User: The target is a bacterial rhodanese-related sulfurtransferase.

Target sequence: MTDDNLSWLSRWYLAQCDGDWEHSHGVTIGTLDNPGWWLRIDLSGTPMEGRAFARVEHGEPSSDLDEWQLTGSWWVAQVKGGTFEVACGPLDLVAAVGVFRRWVATLA

Starting minibinder: QEEEERLTKEEIKKRINRKIFRVFIDIQFEIQAFRRGGGKDVAELFNKDFFERIANRYNINSFSPEQRERFLEMFSKIKRKLERSQ

Co-folded model of the target and the binder:
């Protein structure tokens, strides 16, 4: 359980709750309109606000985009407009959370 | 020489695949942002301005004819899927 990225995300979220942040900000997890997941995290008012994030693109897509999206292992993560977001394959949600977890771990 | 040329062509193919997939995913990010902003009709997102914004961001004019055709096909497929789910 301590290695479970979703459990880690829950604790990270709780750490941001200060009686104010959680009323206007948060974490959203949903499915894409195609096979895969989408995760969004508001960074405003958190220690990650304004920190640099290099876009991450994982996976080697084939020319058959529909098959790759469904059967491949992939994730794409970026920070845009004060928001961390990642899209990933159907079986990649835990790995996608791991991208955020590793970025948070770079805090000195 | 022949093996070196074949490896170069294979690497170019991989780069094209990655670029097309990147565009596909960025469109998914745009869809999610549109819905989060209160957008109800995703077809409103897929207008001329959106197409031009995506095309400019990825410099579609620099695509080969095959790459451009793949981009247009991908864009059209996404739009059709969203219209059916509306």
């Amino acid at each position: 359980m301590t290695d479970d990225n979703l459990s880690w995300l829950s604790r990270w979220y709780l750490a941001q709750c200060d009686g104010d942040w959680e009323h206007s900000h948060g974490v959203t997890i949903g499915t894409l309109d195609n096979p895969g997941w989408w995760l969004r995290i508001d960074l405003s008012g958190t220690p990650m606000e304004g920190r640099a994030f290099a876009r991450v693109e994982h996976g080697e897509p084939s020319s058959d985009l529909d098959e790759w999206q469904l059967t491949g292992s992939w994730w794409v993560a970026q920070v845009k407009g004060g928001t961390f977001e990642v899209a990933c394959g159907p079986l990649d949600l835990v790995a996608a959370v791991g991208v955020f977890r590793r970025w948070v771990a770079t805090l000195a | 020489q022949e093996e070196e040329e074949r490896l170069t062509k294979e690497e170019i193919k991989k780069r094209i695949n990655r670029k097309i997939f990147r565009v596909f995913i960025d469109i998914q990010f745009e869809i999610q942002a549109f819905r989060r902003g209160g957008g109800k009709d995703v077809a409103e997102l897929f207008n001329k301005d959106f197409f031009e914004r995506i095309a400019n961001r990825y410099n579609i004019n620099s695509f080969s004819p095959e790459q451009r055709e793949r981009f247009l096909e991908m864009f059209s497929k996404i739009k059709r899927k969203l219209e059916r789910s509306q």

Reply: All structures and outcomes here are computed, not measured in experiments.

User: What do F29->N and R36->H do? In the binder's first helix, F29 rests on target W38, V76, Q78 and E85 through A87, and R36 lies against target R40.

Reply: Predicted affinity falls sharply, and the variant has no reliable pose. Asparagine probably cannot replace a phenyl ring on this partly hydrophobic strand surface, though both mutations could contribute.

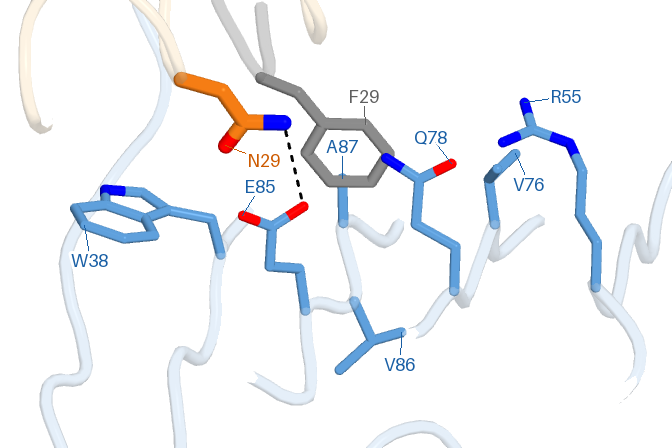
F29->N near target W38, V76 and A87, with the old side chain gray, the new one orange and target residues blue. Throughout, dashed lines are the polar contacts of just the one model drawn; the text goes by what most predictions agree on, which may be fewer bonds.

User: What about A33->N in the first helix and S85->R in the third? Neither old residue steadily touches the target.

Reply: They are predicted to boost binding, giving a new working design. N33 packs against target W38 and hydrogen-bonds to target E85, while binder R85 finds no steady partner here. The amide's added reach is a plausible reason.

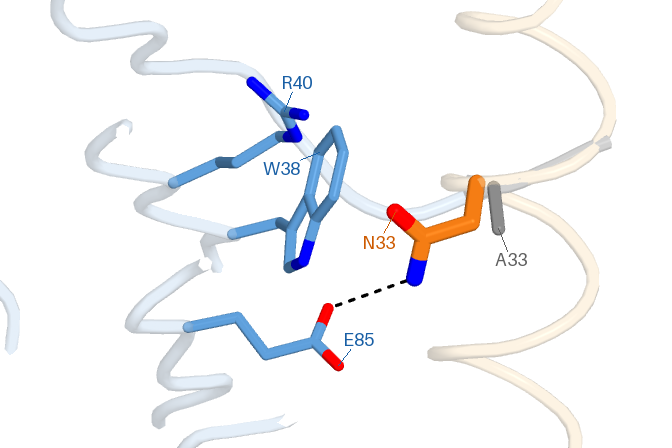
A33->N beside target W38, R40 and E85.

User: And I25->A with N61->G? I25 sits on target W74 and V76, while the loop residue N61 has no steady contact.

Reply: This is a much poorer predicted binder. A25 reaches only V76, so lost hydrophobic packing is a likely cause, although glycine may also loosen the binder's loop.

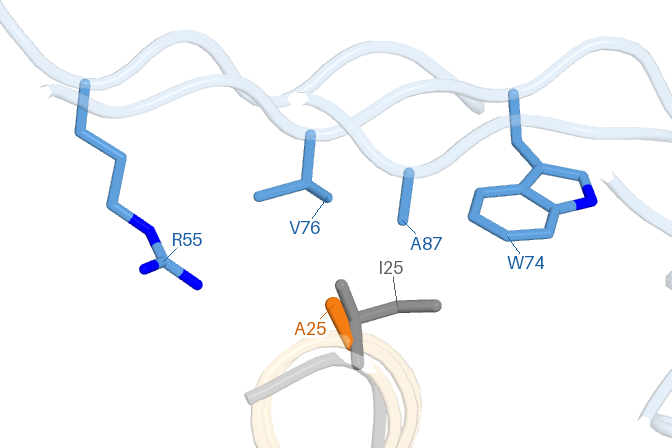
I25->A near target W74 and V76.

User: How do K14->Y and F29->M fare? K14 leans on target E60, and F29 covers the patch around target W38.

Reply: Predicted affinity drops steeply, with no dependable model of the complex. Methionine is hydrophobic but may be too flexible to replace a flat ring. The tyrosine's share is unknown.

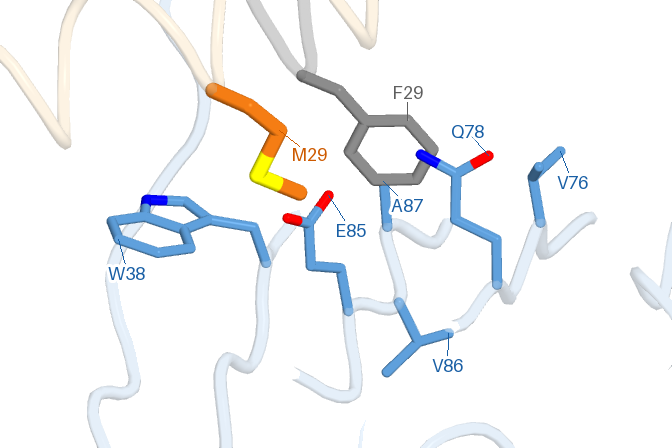
F29->M by target W38, V76 and A87.

User: Suppose I25->A, E30->A, Q32->M and R36->H come together. On the target, I25 touches W74 and V76, E30 pairs with K80, Q32 touches L32 and W38, and R36 touches W38 and R40.

Reply: The set is predicted to diminish binding. M32 and H36 keep the same neighbors, but A25 loses W74 and A30 loses the salt bridge. The shortened side chain at 25 is again a suspect.

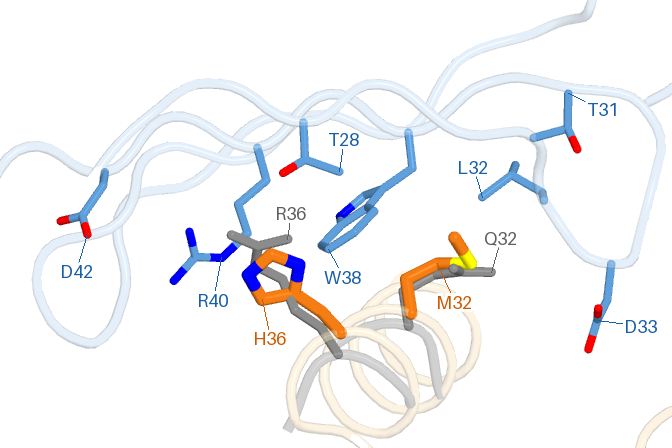
R36->H and Q32->M near target L32, W38 and R40.

User: What of F29->W with L82->M? F29 spans the target's strands, and L82 grazes target D33.

Reply: Predicted affinity falls a long way. W29 keeps target E85 through A87 but leaves W38, V76 and Q78, and binder N33 loses its bond to E85. M82 still only grazes D33, suggesting that the larger ring fits poorly.

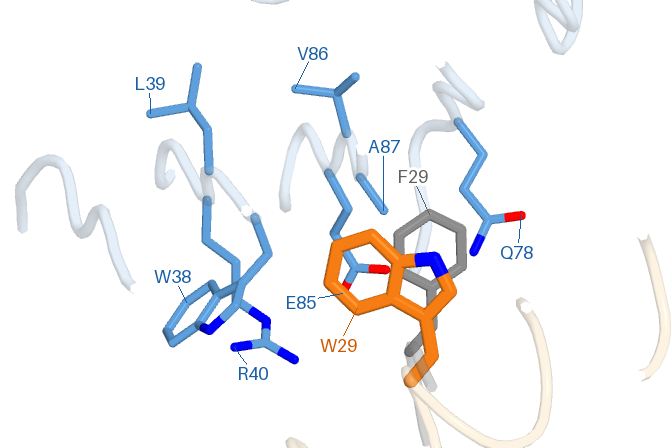
F29->W among target W38, Q78, E85 and A87.

User: And N17->F with R36->Y? N17 hydrogen-bonds to the backbone of target P61 and touches P61 through S63, while R36 lies on target W38 and R40.

Reply: The result is a poorer predicted binder. Y36 adds a hydrogen bond to R40, but F17 loses P61, and binder R70 and M74 lose target S63 and L65. A bulky ring may crowd that polar loop.

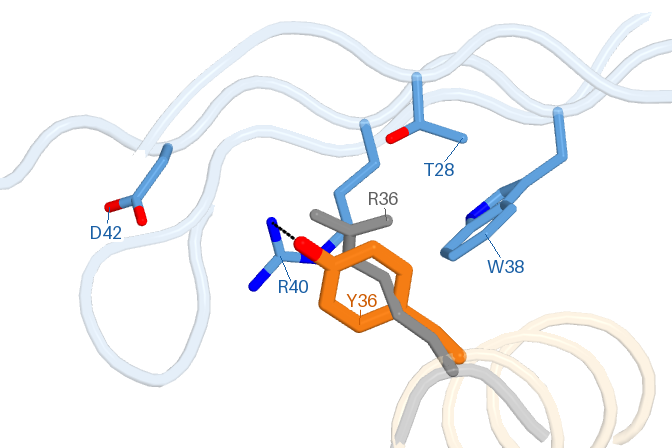
R36->Y beside target W38 and R40.

User: Consider F21->W, F29->S, Q32->F and R70->T. On the target, F21 nestles among P61, L65, W68 and W74, F29 covers the strands, Q32 touches L32 and W38, and R70 touches S63.

Reply: They are predicted to diminish binding severely, and no trustworthy pose emerges. Losing the ring at 29 could be enough, so this says little about the other mutations.

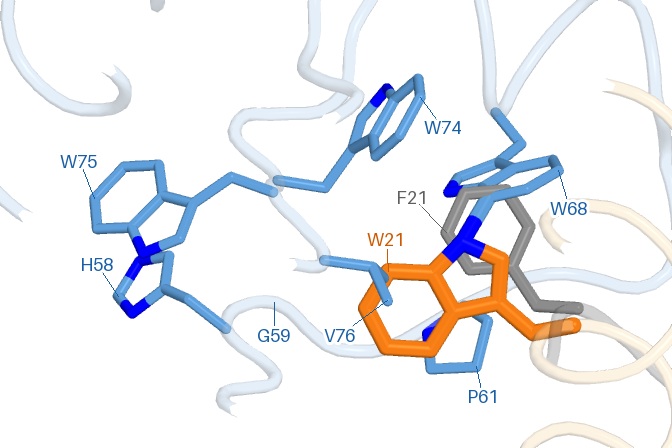
F21->W near target P61, W68 and W74.

User: What happens with Q28->R and F29->Q? Q28 brushes target L32 through N34, and F29 packs around target W38 and V76.

Reply: Predicted affinity plunges, and the binder's placement is uncertain. Glutamine presumably lacks the broad nonpolar face this patch favors, though arginine may add to the loss.

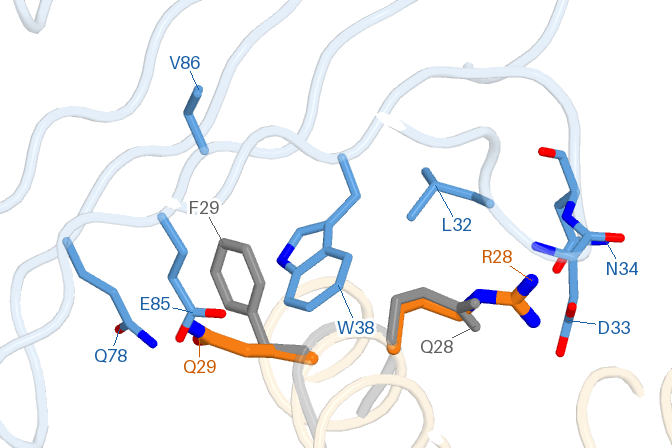
F29->Q and Q28->R, laid onto the earlier design's pose, near target N34, W38 and Q78.

User: How about D26->N and R36->Q? D26 forms a salt bridge with target R55, and R36 touches target W38 and R40.

Reply: Predicted binding is about the same, so the working design stays. N26 hydrogen-bonds to R55, and Q36 touches R40 without a like charge. Either both changes matter little, or a lost salt bridge offsets relieved repulsion.

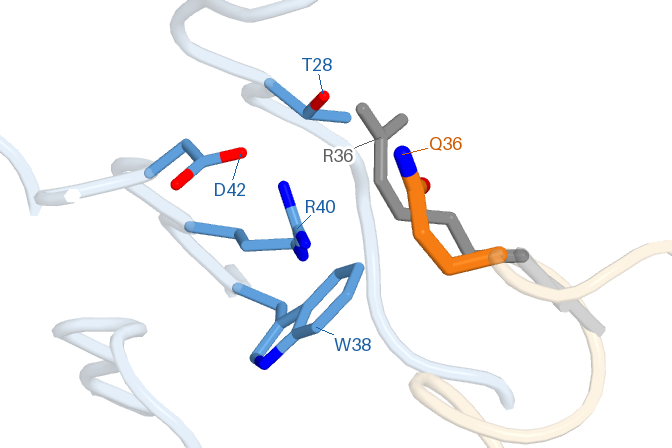
R36->Q near target W38 and R40.

User: And I25->V with Q32->H? I25 contacts target W74 and V76, and Q32 contacts target L32 and W38.

Reply: This variant is a far poorer predicted binder. Both new residues keep those partners, although binder K14, R36 and M74 lose contacts elsewhere. The contacts do not readily explain so large a drop.

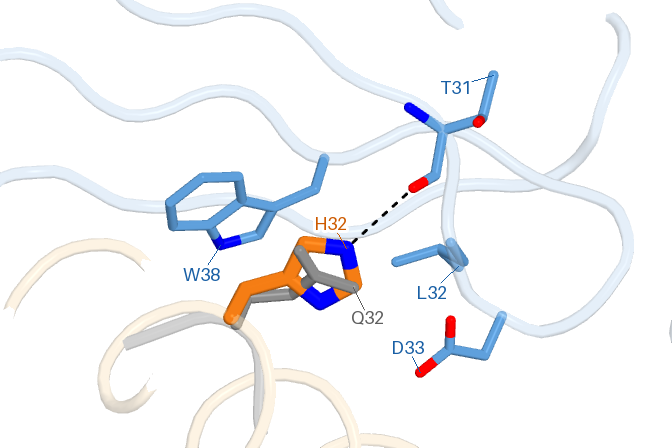
Q32->H beside target L32 and W38.

User: What do R22->S, R57->G, K81->R and L82->A do? Binder R22 pairs with target E57 but sits near target R55, binder R57 is near target K80, K81 pairs with target D66, and L82 skims target D33.

Reply: Predicted affinity rises, and all four enter the working design. S22 hydrogen-bonds to target R55 and E57, G57 makes no steady contact, and A82 still skims D33. R81 keeps D66 and, like binder Q28, gains a hydrogen bond to target N34. Less repulsion between positive charges and added hydrogen bonds probably help, but no mutation can be credited alone.

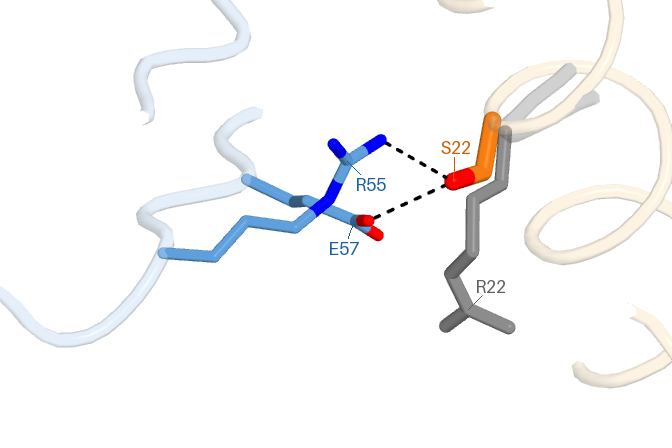
R22->S with target R55 and E57.

User: What about V23->A and E30->A? V23 has no steady target contact, and E30 forms a salt bridge with target K80.

Reply: The pair makes a better predicted binder and is carried forward. Neither alanine steadily touches the target, so contacts do not explain the gain. Alanine may favor the helix, and the salt bridge appears dispensable.

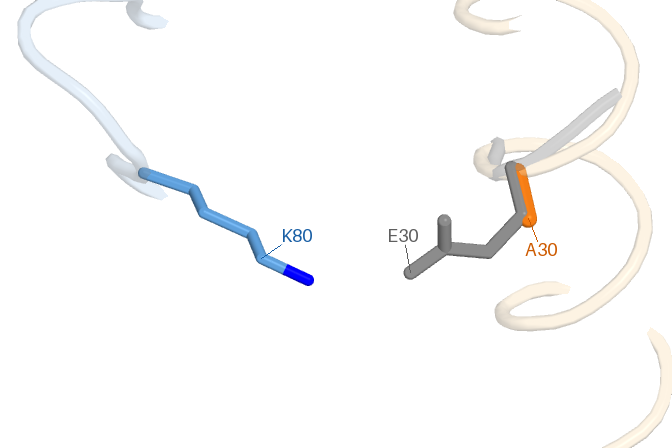
E30->A near target K80.

User: And R36->W with R81->S? R36 lies against target R40, while R81 bonds to target N34 and D66.

Reply: Predicted affinity holds about level, and neither is kept. W36 packs on target T28, W38 and R40 and hydrogen-bonds to T28, while S81 retains N34 but loses D66. Gains and losses may cancel.

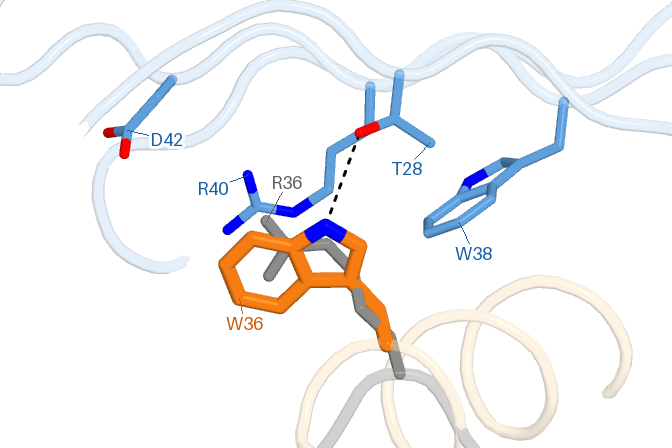
R36->W by target T28, W38 and R40.

User: How do R18->I and K77->R fare? R18 pairs with target E60 and touches P61, and K77 pairs with target D66.

Reply: They leave predicted binding essentially unchanged and are not adopted. I18 keeps only P61, and R77 preserves the D66 salt bridge. The pairing with E60 seems to add little.

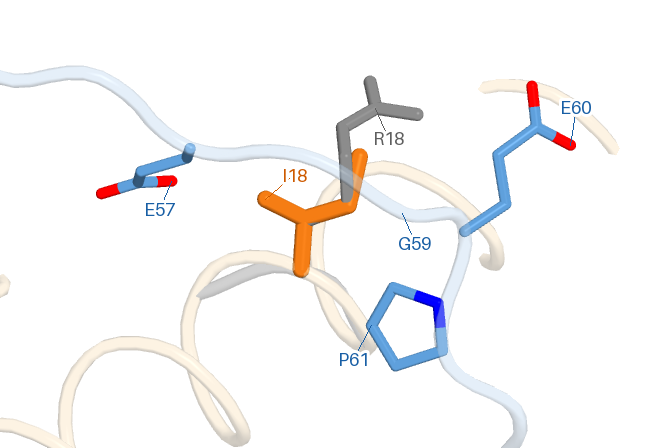
R18->I near target E60 and P61.

User: Take D26->G and R81->D. D26 pairs with target R55, and R81 with target D66 and N34.

Reply: Predicted affinity falls. Neither new residue holds a target contact, and binder Q28 loses its bond to target Q69. Glycine may weaken the helix, and aspartate may be repelled by D66. Milder changes at these positions were tolerated in other variants.

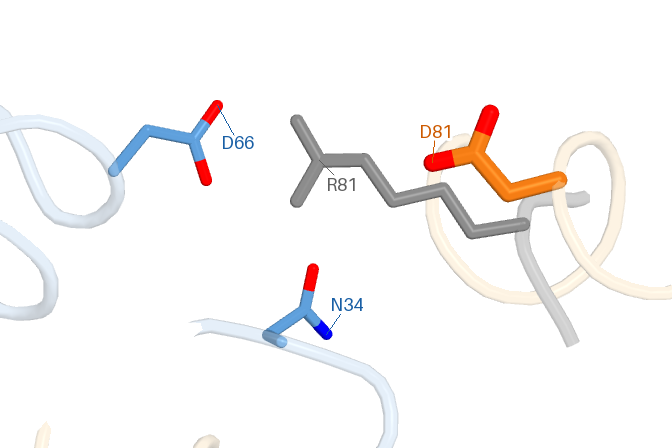
R81->D near target N34 and D66.

User: What of F29->W with R70->M? F29 occupies the patch around target W38 and V76, and R70 touches target S63.

Reply: This combination is predicted to diminish binding. M70 adds target L65, while W29 reaches target R40 but leaves V76 and Q78. Both tryptophan variants lose those partners, which suggests the ring is too large to seat as phenylalanine does.

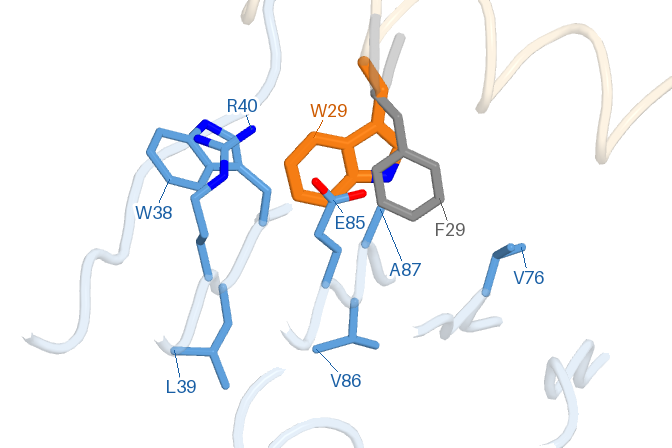
F29->W among target W38, R40, V76 and A87.

User: And I20->L with R36->I? I20 packs against target L65, and R36 against target R40.

Reply: Predicted affinity barely moves, so the working design stands. I36 touches target T28, W38 and R40, but L20 only brushes L65, and binder M74 loses it. Better packing at one site may offset looser packing at the other.

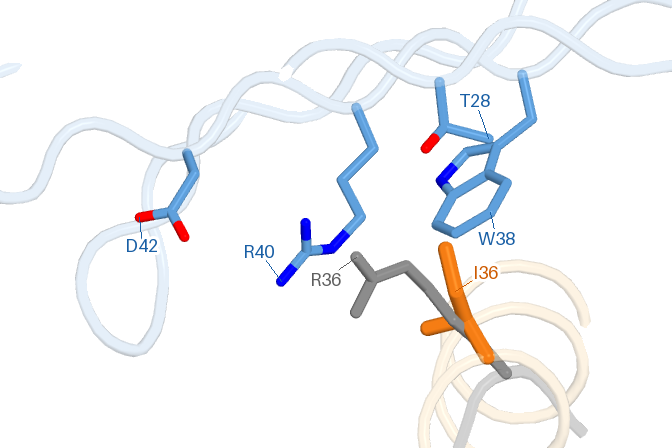
R36->I beside target T28, W38 and R40.

User: Which design is best overall, and what does this target want?

Reply: The best carries R22->S, V23->A, E30->A, A33->N, R57->G, K81->R, L82->A and S85->R. It is a far better predicted binder than the start, with a confidently modelled interface in which binder R85 now forms a salt bridge with target D33.

Final sequence: QEEEERLTKEEIKKRINRKIFSAFIDIQFAIQNFRRGGGKDVAELFNKDFFERIANGYNINSFSPEQRERFLEMFSKIKRRAERRQ

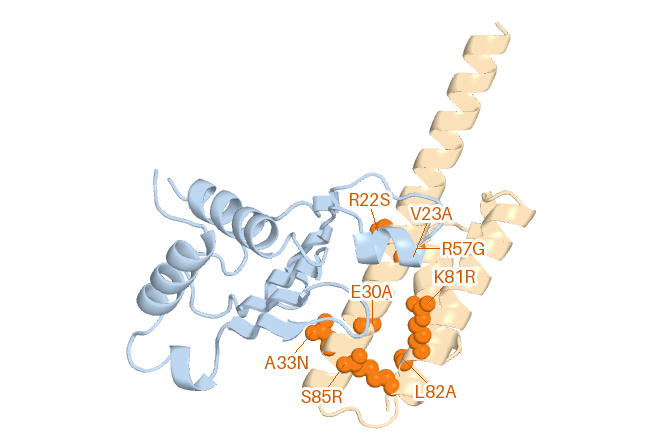
The final complex, with the target pale blue, the binder pale orange and side chains that differ from the start as orange spheres.

The predictions favor a hydrophobic face on the binder's first helix: phenylalanine at 29 over target W38, V76 and A87, and isoleucine at 25 against target W74 and V76. Every variant altering either has lower predicted affinity, though always alongside other mutations. Binder F21 and F24 extend this face toward target L65 and Q69, but are little tested or untested.

Around that core, the predictions favor polar partners: serine at 22 for target R55 and E57, aspartate or asparagine at 26 for R55, asparagine at 33 for E85, and positive residues at 77 and 81 for D66. Position 36 accepts varied side chains without a clear gain, and the salt bridges from 18 and 30 look optional. They argue against replacing F29 or shrinking I25 and, more tentatively, against a bulky ring at 17, glycine at 26, an acid at 81, and positive charges facing target R55 or K80.